Reading a helical binder against a bacterial prolyl isomerase

The target is a bacterial peptidyl-prolyl cis-trans isomerase, an enzyme that speeds the cis-trans switch of peptide bonds preceding proline. The sequence shown may be one domain of it.

Target sequence: MPKQAILHTNRGAITVDLFPDHAPETVANFTGLATGEKSYDDGRGRSGPFYDGLVFHRIIDGFMIQGGCPTGTGTGGPGYTFKDEPHPELTFDKPYLLAMANAGPGTNGSQFFITVGKTPWLNFKHTIFGEVADQAGREIVDAIGKAPTGPGDRPLEDVVIERLEVVDN

The binder is a minibinder of 71 residues, with two helices joined by a loop.

Starting binder sequence: DKEREEKLEKLYDLYKDLKESMIILAELLEYMRGNGNDDDDEDELKMMIYFAKKIIATIEEMIEVLEEMEE

The two are predicted to dock like this:
């Protein structure tokens, strides 16, 4: 199973460590979408690498940055949902955790977020499946988290995932 | 018609935003009741205020769309 991914953004590259032993189905979904190996129906007729060209469409200062919606609106997904994978050892007790967005239990799709602060009210309600690997990535995440936003917490200037690379170490 | 369908789709998107904000606010309240009986919960209170204001703004936008549909 892949152990790292790199989000190549127009604001810099964010390397994340993945937790395949804690959240195996979630990591397989994330990496399979990233490479295009997992089939999906985003309602837009796309195929191939799912996350390439998508944006961080929702940024809340002091909370998290969220992306992975194929329409860039927060309402889209890959045409399927799958189970939560909470783990007793993984809590939102530090920033820079990578977790799945959802609309309630068992509704994970493609959307994910990276925290910029402690968010313990999310414990066991969202699957944590990785973390930012190094200080360079944490600084980029912090800078994205402070981007100016408009209605719907949308960045005034798009923050684009130009390519999401899976690294199998 | 096409214009009416677009406004209904926008209302649905606003409803989803409203629902998400309410869920997060409820989760924050639950967390503070069960785990955070600490007078110094400044970050949680700021986040609760943020989502409460977002709920108000979302409802105001929904009203505007509904009023446009009346015209």

The site on the target mixes greasy and charged surface. In the starting model, binder residues Leu28, Tyr31, Glu44 and Met47 contact target Trp121, and Tyr31 also touches target Pro120. Binder Met47, Tyr50 and Phe51 cover target Ile60 and Phe63 between them. Around this patch, binder Glu20 pairs with target Arg58, Glu30 with target Lys125, and Lys54 with target Asp153, while Lys16 rests against target Thr75.

All structures and outcomes here are computed: a structure prediction model, not a laboratory assay, supplies every verdict. Each step mutates the parent, meaning the best design so far. Try to guess each answer before reading it.

1. Q: Two mutations in helix 1 come together, p.Lys16Asn and p.Ile24Asp. Lys16 rests against target Thr75, and Ile24 only grazes target Arg58 and Trp121. Determine whether the double variant retains, exceeds or falls short of the parent's predicted binding.
A: It exceeds it, and both mutations carry forward. In the model, Asn16 keeps the Thr75 contact and Asp24 forms a salt bridge with target Arg58. A likely reason is that an acid suits this basic residue better than a greasy side chain does, though the two mutations are not tested apart.

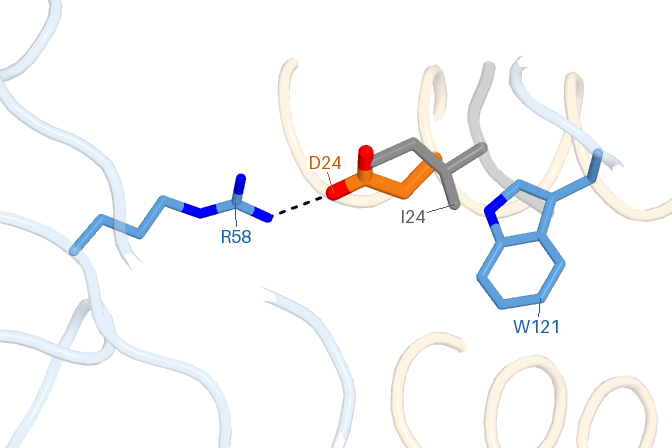
Close-up of p.Ile24Asp with target Arg58 and Trp121; the old side chain is gray, the new one orange and the target's residues blue. These views use one predicted model apiece and draw its polar contacts as dashes; a bond that most other predictions lack is treated as absent in the text.

2. Q: Helix 1 now takes p.Asp13Ile and p.Ser21Asp. Neither Asp13 nor Ser21 has a steady contact with the target. True or false: relative to the parent, this pair would favor predicted binding.
A: True, and by a large margin; the pair joins the parent. Ile13 now rests on target Thr73, and Asp21 pairs with target Arg58, although it also sits near the like-charged target Asp153. Nearby, binder Asn16 hydrogen-bonds to the backbone of target Gly74, Glu20 to target Gln66, and Ile23 touches target Ala103. The added charge pairing probably helps, but the pair cannot be split into separate shares.

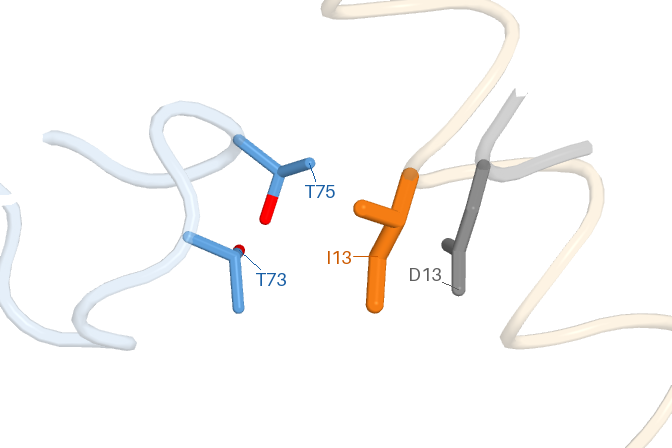
Close-up of p.Asp13Ile with target Thr73 and Thr75.

3. Q: A single mutation, p.Ile13Pro, changes the helix 1 residue that rests on target Thr73. Does it bring about stronger predicted binding than the parent's?
A: No, predicted binding weakens greatly, and the parent keeps Ile13. Pro13 has no steady contact with the target, and binder Glu20 loses its hydrogen bond to target Gln66. Proline fits poorly inside a helix, so a disturbed helix 1 is a plausible cause.

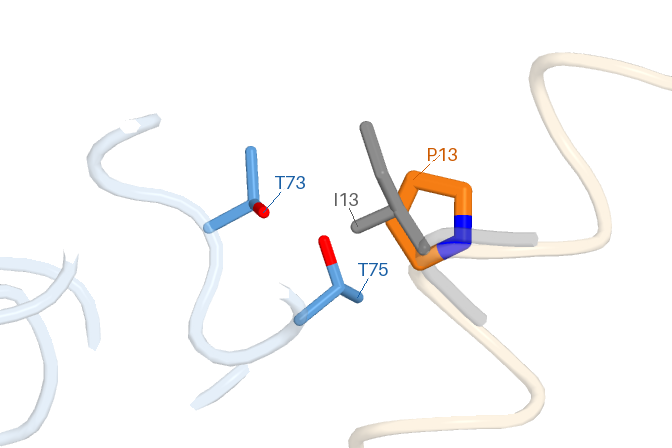
Close-up of p.Ile13Pro with target Thr73 and Thr75.

4. Q: In helix 2, p.Glu44Gln removes a negative charge from a side chain lying against target Trp121. I'm worried this might wreck binding. Should I be?
A: No, it seems to leave predicted binding alone, and the parent stays unchanged. Gln44 still lies against Trp121, although binder Met47 loses its own contact there. The charge at position 44 appears to matter little, perhaps because its neighbor is an uncharged aromatic ring.

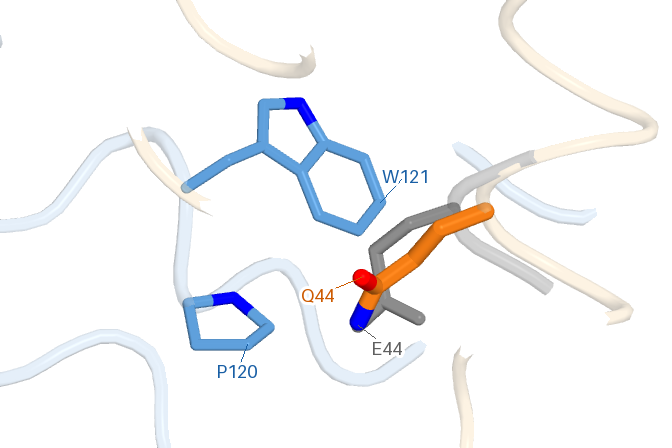
Close-up of p.Glu44Gln with target Pro120 and Trp121.

5. Q: Helix 1 residue Glu27 touches target Lys125 and hydrogen-bonds to target His126. The mutation is p.Glu27Tyr. Determine whether the variant retains, exceeds or falls short of the parent's predicted binding.
A: It retains it, so the parent keeps Glu27. Tyr27 still touches Lys125 and gains target Trp121, but no longer bonds to His126. Aromatic contact may be making up for the lost polar one.

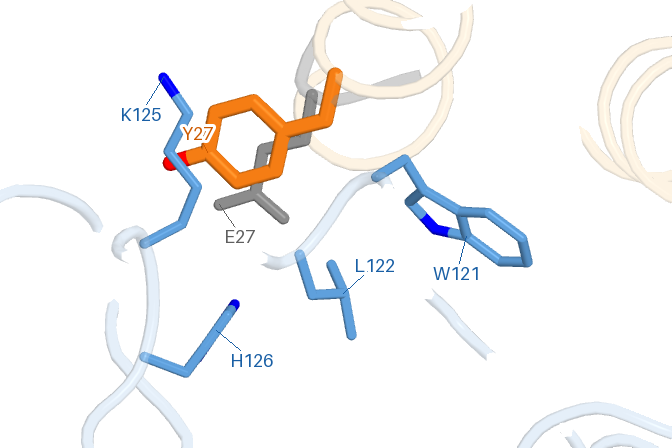
Close-up of p.Glu27Tyr with target Trp121, Leu122, Lys125 and His126.

6. Q: On helix 1, Ile23 lies against target Ala103. True or false: relative to the parent, p.Ile23Gln would favor predicted binding.
A: True, and Gln23 enters the parent. It keeps the Ala103 contact and adds hydrogen bonds to target Asn102, at both its backbone and its side chain. Since this mutation is made alone, the gain belongs to it, and a polar side chain probably suits polar Asn102 better than isoleucine does.

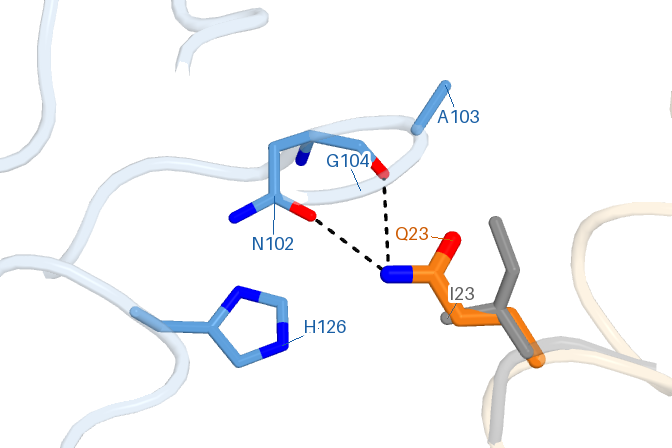
Close-up of p.Ile23Gln with target Asn102, Ala103, Gly104 and His126.

7. Q: Four mutations arrive at once: p.Glu20Asn and p.Asp24Glu in helix 1, p.Met47His and p.Phe51Gln in helix 2. Glu20 and Asp24 both pair with target Arg58; Glu20 also bonds to target Gln66, and Asp24 touches target Phe63. Met47 covers target Phe63 and Trp121, and Phe51 covers target Ile60 and Phe63. Does the set bring about stronger predicted binding than the parent's?
A: No, predicted binding weakens greatly, and none of the four is kept. Glu24 and His47 hold their old contacts, but Asn20 has none that is steady and Gln51 only skims Arg58 and Ile60. Losing a charge at 20 and a greasy ring at 51 may explain much of the drop, though no single mutation can be blamed.

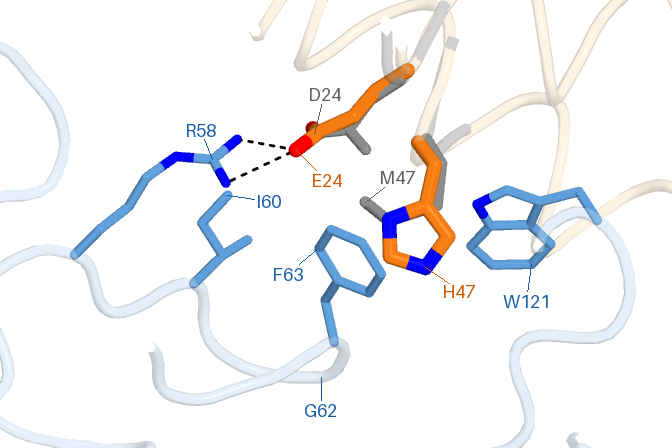
Close-up of p.Met47His and p.Asp24Glu with target Arg58, Ile60, Gly62, Phe63 and Trp121.

8. Q: Two helix 2 mutations are paired, p.Glu44Met and p.Glu61Asp. Glu44 lies against target Trp121, while Glu61 is at most marginally near target Pro151. I'm worried the pair might wreck binding. Should I be?
A: No, predicted binding is about the same, and the parent stands. Met44 still meets Trp121, Asp61 has no steady contact, and binder Gln23 loses its touch on target Ala103. Trp121 seems to accept a greasy neighbor here as readily as a polar one.

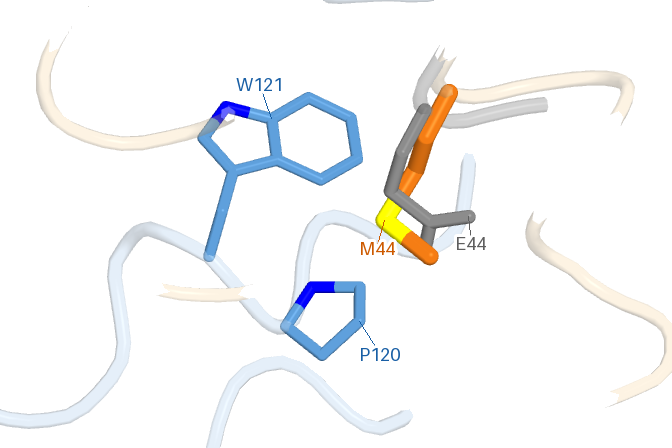
Close-up of p.Glu44Met with target Pro120 and Trp121.

9. Q: This step combines p.Gln23Ile and p.Glu27Gln in helix 1 with p.Tyr50Lys and p.Lys54Ala in helix 2. Gln23 bonds to target Asn102, and Glu27 touches target Lys125 and bonds to His126. Tyr50 covers target Ile60 and bonds to Asp153, with which Lys54 forms a salt bridge. Determine whether the variant retains, exceeds or falls short of the parent's predicted binding.
A: It falls short, and the parent is unchanged. Ile23 finds no steady contact, Gln27 keeps only Lys125, and Ala54 hardly reaches Asp153. Lys50 does gain a hydrogen bond to the backbone of target Asp61. Loss of polar and charged partners is a likely cause, shared among the four in unknown proportion.

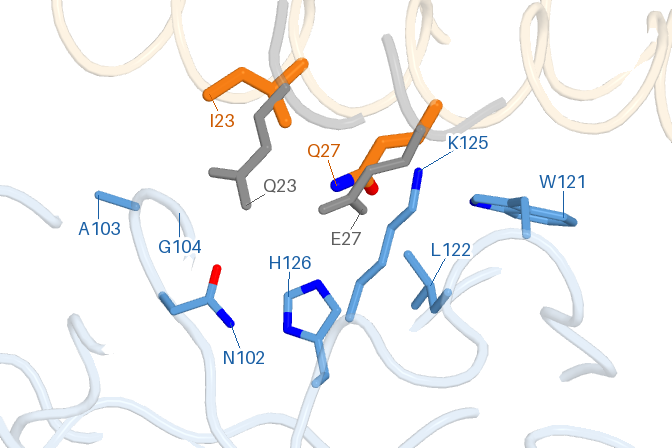
Close-up of p.Glu27Gln and p.Gln23Ile with target Asn102, Ala103, Gly104, Trp121, Leu122, Lys125 and His126.

10. Q: Near the start of helix 1, Glu6 has no steady contact with the target. True or false: relative to the parent, p.Glu6Arg would favor predicted binding.
A: False; predicted binding is essentially unaffected, and the parent keeps Glu6. Arg6 finds no steady contact either. Even a full charge reversal seems to count for little this far from the target.

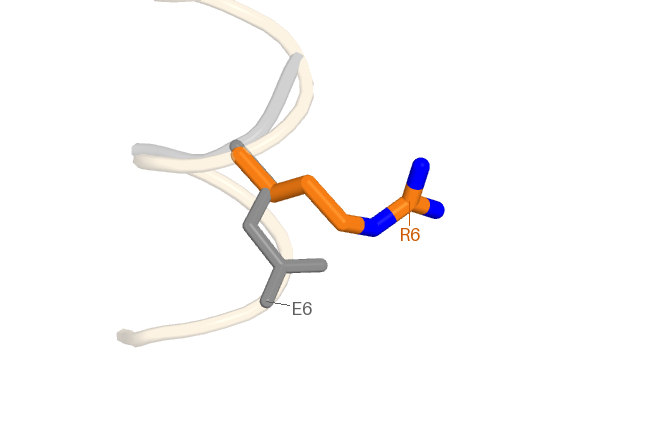
Close-up of p.Glu6Arg, with no target residue close enough to be drawn.

11. Q: Four mutations come together: p.Lys7Leu and p.Gly34Glu in helix 1, p.Tyr50Arg and p.Lys54Ala in helix 2. Lys7 and Gly34 have no steady contact with the target. Tyr50 covers target Ile60 and bonds to Asp153, and Lys54 pairs with that same Asp153. Does the set bring about stronger predicted binding than the parent's?
A: No, predicted binding weakens greatly, and the parent stays. None of the four new residues has a steady contact. Losses spread to binder Glu44 at target Trp121, Met47 at Phe63 and Phe51 at Ile60. Removing both partners of Asp153 may contribute, but the mutations at 7 and 34 are not ruled out.

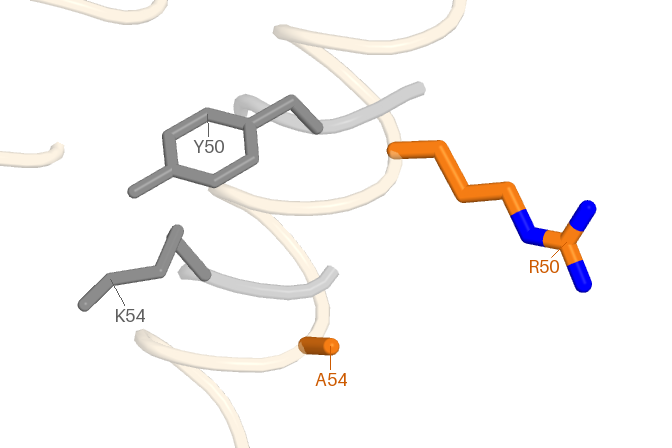
Close-up of p.Lys54Ala and p.Tyr50Arg, with the old binder laid onto the new pose and no target residue close enough to be drawn.

12. Q: The loop takes p.Gly36Pro and p.Asp39Glu, and helix 2 takes p.Asp43Val and p.Met47Phe. Only Met47 has steady contacts, with target Phe63 and Trp121. I'm worried the set might wreck binding. Should I be?
A: No, it is predicted to enhance it, and all four mutations carry forward. Val43 now touches Trp121, and Phe47 adds target Gly62 to its old contacts. Pro36 and Glu39 touch nothing steadily, and binder Asp17 loses a salt bridge with target Arg154. Extra greasy surface against Trp121 and Phe63 is a reasonable explanation, though the loop changes could also play a part.

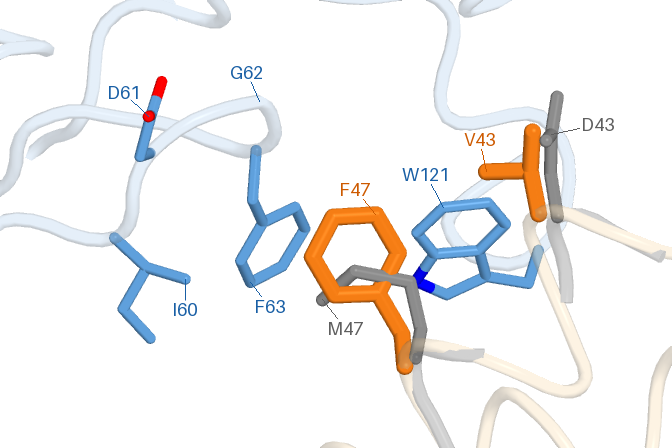
Close-up of p.Met47Phe and p.Asp43Val with target Ile60, Asp61, Gly62, Phe63 and Trp121.

13. Q: The pair is p.Leu28Ile in helix 1 and p.Phe47Val in helix 2. Leu28 lies against target Trp121, and Phe47 covers target Gly62, Phe63 and Trp121. Determine whether the variant retains, exceeds or falls short of the parent's predicted binding.
A: It falls far short, and the parent keeps Leu28 and Phe47. Ile28 still meets Trp121, but Val47 only brushes it and loses Gly62 and Phe63. Binder Asn16 also gives up its bond to the Gly74 backbone. Valine is probably too small to fill the space phenylalanine fills, although the pair is not separated.

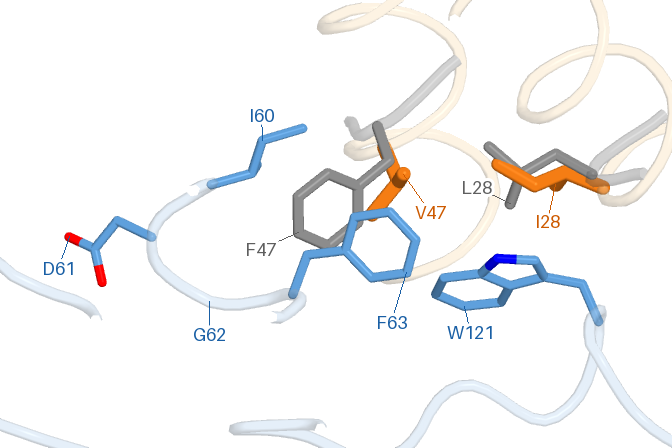
Close-up of p.Phe47Val and p.Leu28Ile with target Ile60, Asp61, Gly62, Phe63 and Trp121.

14. Q: Helix 1 takes p.Glu27Phe and p.Leu29Val. Glu27 touches target Lys125 and bonds to His126; Leu29 has no steady contact with the target. True or false: relative to the parent, this pair would favor predicted binding.
A: False; predicted binding is about level, and the parent remains. Phe27 touches target Trp121, Leu122 and Lys125, but the His126 bond is gone, as is binder Gln23's bond to the Asn102 backbone. Gained aromatic contact and lost polar contact may roughly cancel.

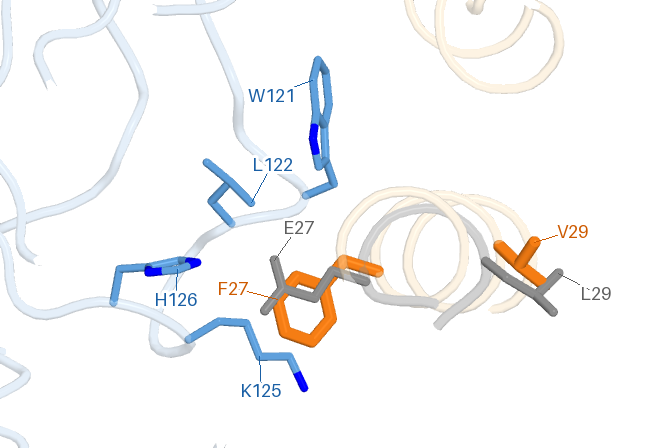
Close-up of p.Glu27Phe and p.Leu29Val with target Trp121, Leu122, Lys125 and His126.

15. Q: Phenylalanine returns at 27, now with a different partner: p.Ala26Gly and p.Glu27Phe, both in helix 1. Ala26 has no steady contact, and Glu27 again holds target Lys125 and His126. Does the pair bring about stronger predicted binding than the parent's?
A: No; predicted binding matches the parent's, which stays as it is. Phe27 makes the same three contacts as in the previous step, and Gln23 again loses its bond to the Asn102 backbone. The same trade of polar for aromatic contact probably applies.

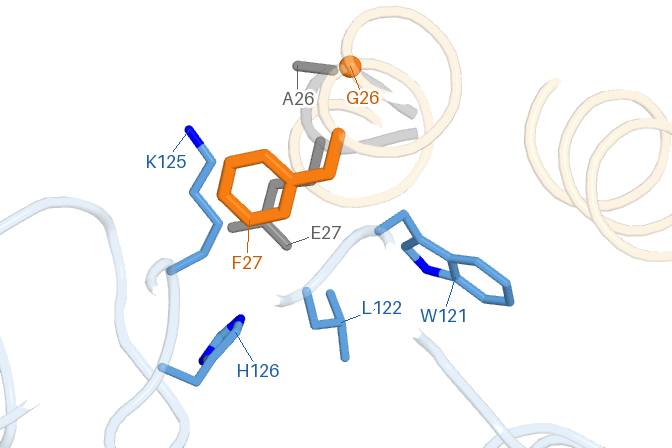
Close-up of p.Glu27Phe and p.Ala26Gly with target Trp121, Leu122, Lys125 and His126.

16. Q: Four mutations arrive together: p.Asp21Ser and p.Asp24Glu in helix 1, p.Phe47Val and p.Lys54Glu in helix 2. Asp21 and Asp24 pair with target Arg58, and Asp24 also touches Phe63. Phe47 covers target Gly62, Phe63 and Trp121, and Lys54 pairs with Asp153. I'm worried the set might wreck binding. Should I be?
A: Yes, binding is predicted to worsen greatly, and the parent is kept. The model no longer places the binder reliably, so no new contacts can be read. Putting an acid at 54, opposite acidic Asp153, is one plausible problem among four changes.

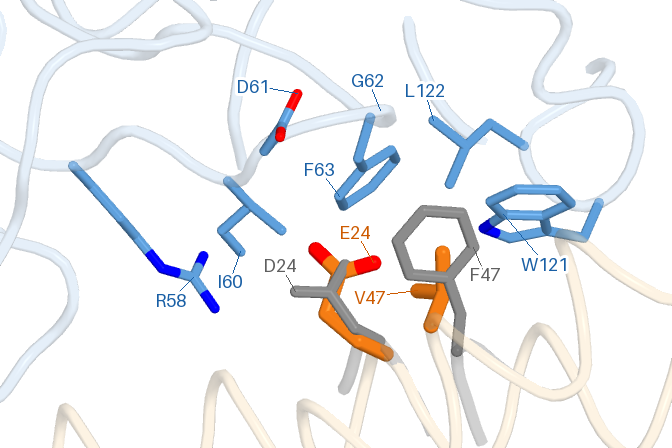
Close-up of p.Phe47Val and p.Asp24Glu with target Arg58, Ile60, Asp61, Gly62, Phe63, Trp121 and Leu122.

17. Q: Helix 1 residue Met32 has no steady contact with the target. Determine whether p.Met32Val retains, exceeds or falls short of the parent's predicted binding.
A: It retains it, and the parent is unchanged. Val32 has no steady contact either, and exchanging one greasy residue for another away from the target appears to cost nothing.

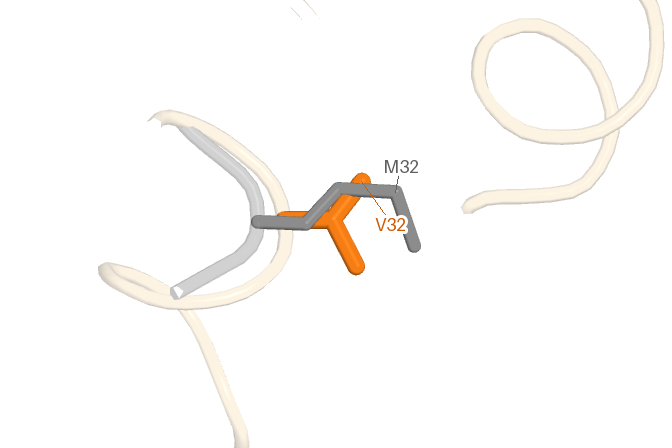
Close-up of p.Met32Val, with no target residue close enough to be drawn.

The best design overall is therefore the parent set at step 12, predicted to be far better than the start. It carries p.Asp13Ile, p.Lys16Asn, p.Ser21Asp, p.Ile23Gln, p.Ile24Asp, p.Gly36Pro, p.Asp39Glu, p.Asp43Val and p.Met47Phe.

Final binder sequence: DKEREEKLEKLYILYNDLKEDMQDLAELLEYMRGNPNDEDDEVELKFMIYFAKKIIATIEEMIEVLEEMEE

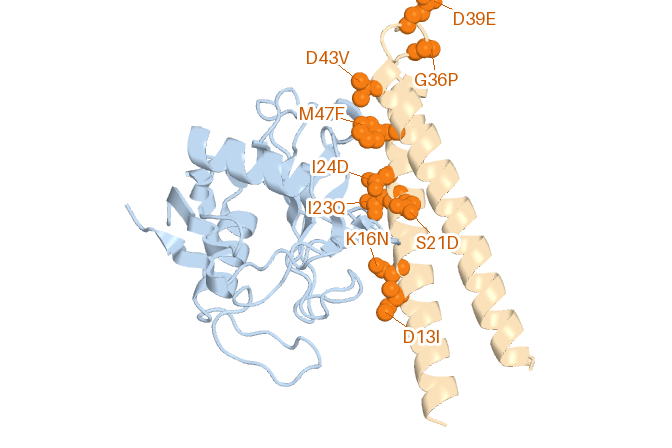
The whole final complex, with the target pale blue, the binder pale orange, and the side chains that differ from the start shown as orange spheres.

What this target wants from a binder

The predictions favor a greasy center with matched charges around it. At the center, target Ile60, Phe63 and Trp121 call for large greasy or aromatic side chains at binder positions 47 and 51. Phenylalanine at 47 arrives in a winning group, while valine there appears only in losing ones. Glutamine at 51 also appears only in a losing group. Leu28 is worth keeping, though its one replacement is tested alongside p.Phe47Val.

Target Arg58 calls for acids at binder positions 20, 21 and 24. Target Asp153 calls for Lys54 and Tyr50; every replacement of either falls in a losing group, so their separate weights are unknown.

At the threonine and asparagine loops, the clearest lessons come from single mutations: glutamine beats isoleucine at 23, beside target Asn102, and proline at 13 is to be avoided. Isoleucine at 13 and asparagine at 16 come in with winning pairs, so their own shares are uncertain.

Other positions are forgiving. Position 44 accepts glutamate, glutamine or methionine against Trp121, and position 27 accepts glutamate or an aromatic residue. Changes at 6 and 32, away from the target, make little predicted difference. The predictions therefore favor spending mutations where a side chain can meet a matching partner, and avoiding lost charge pairs, shrunken greasy contacts and proline within helix 1.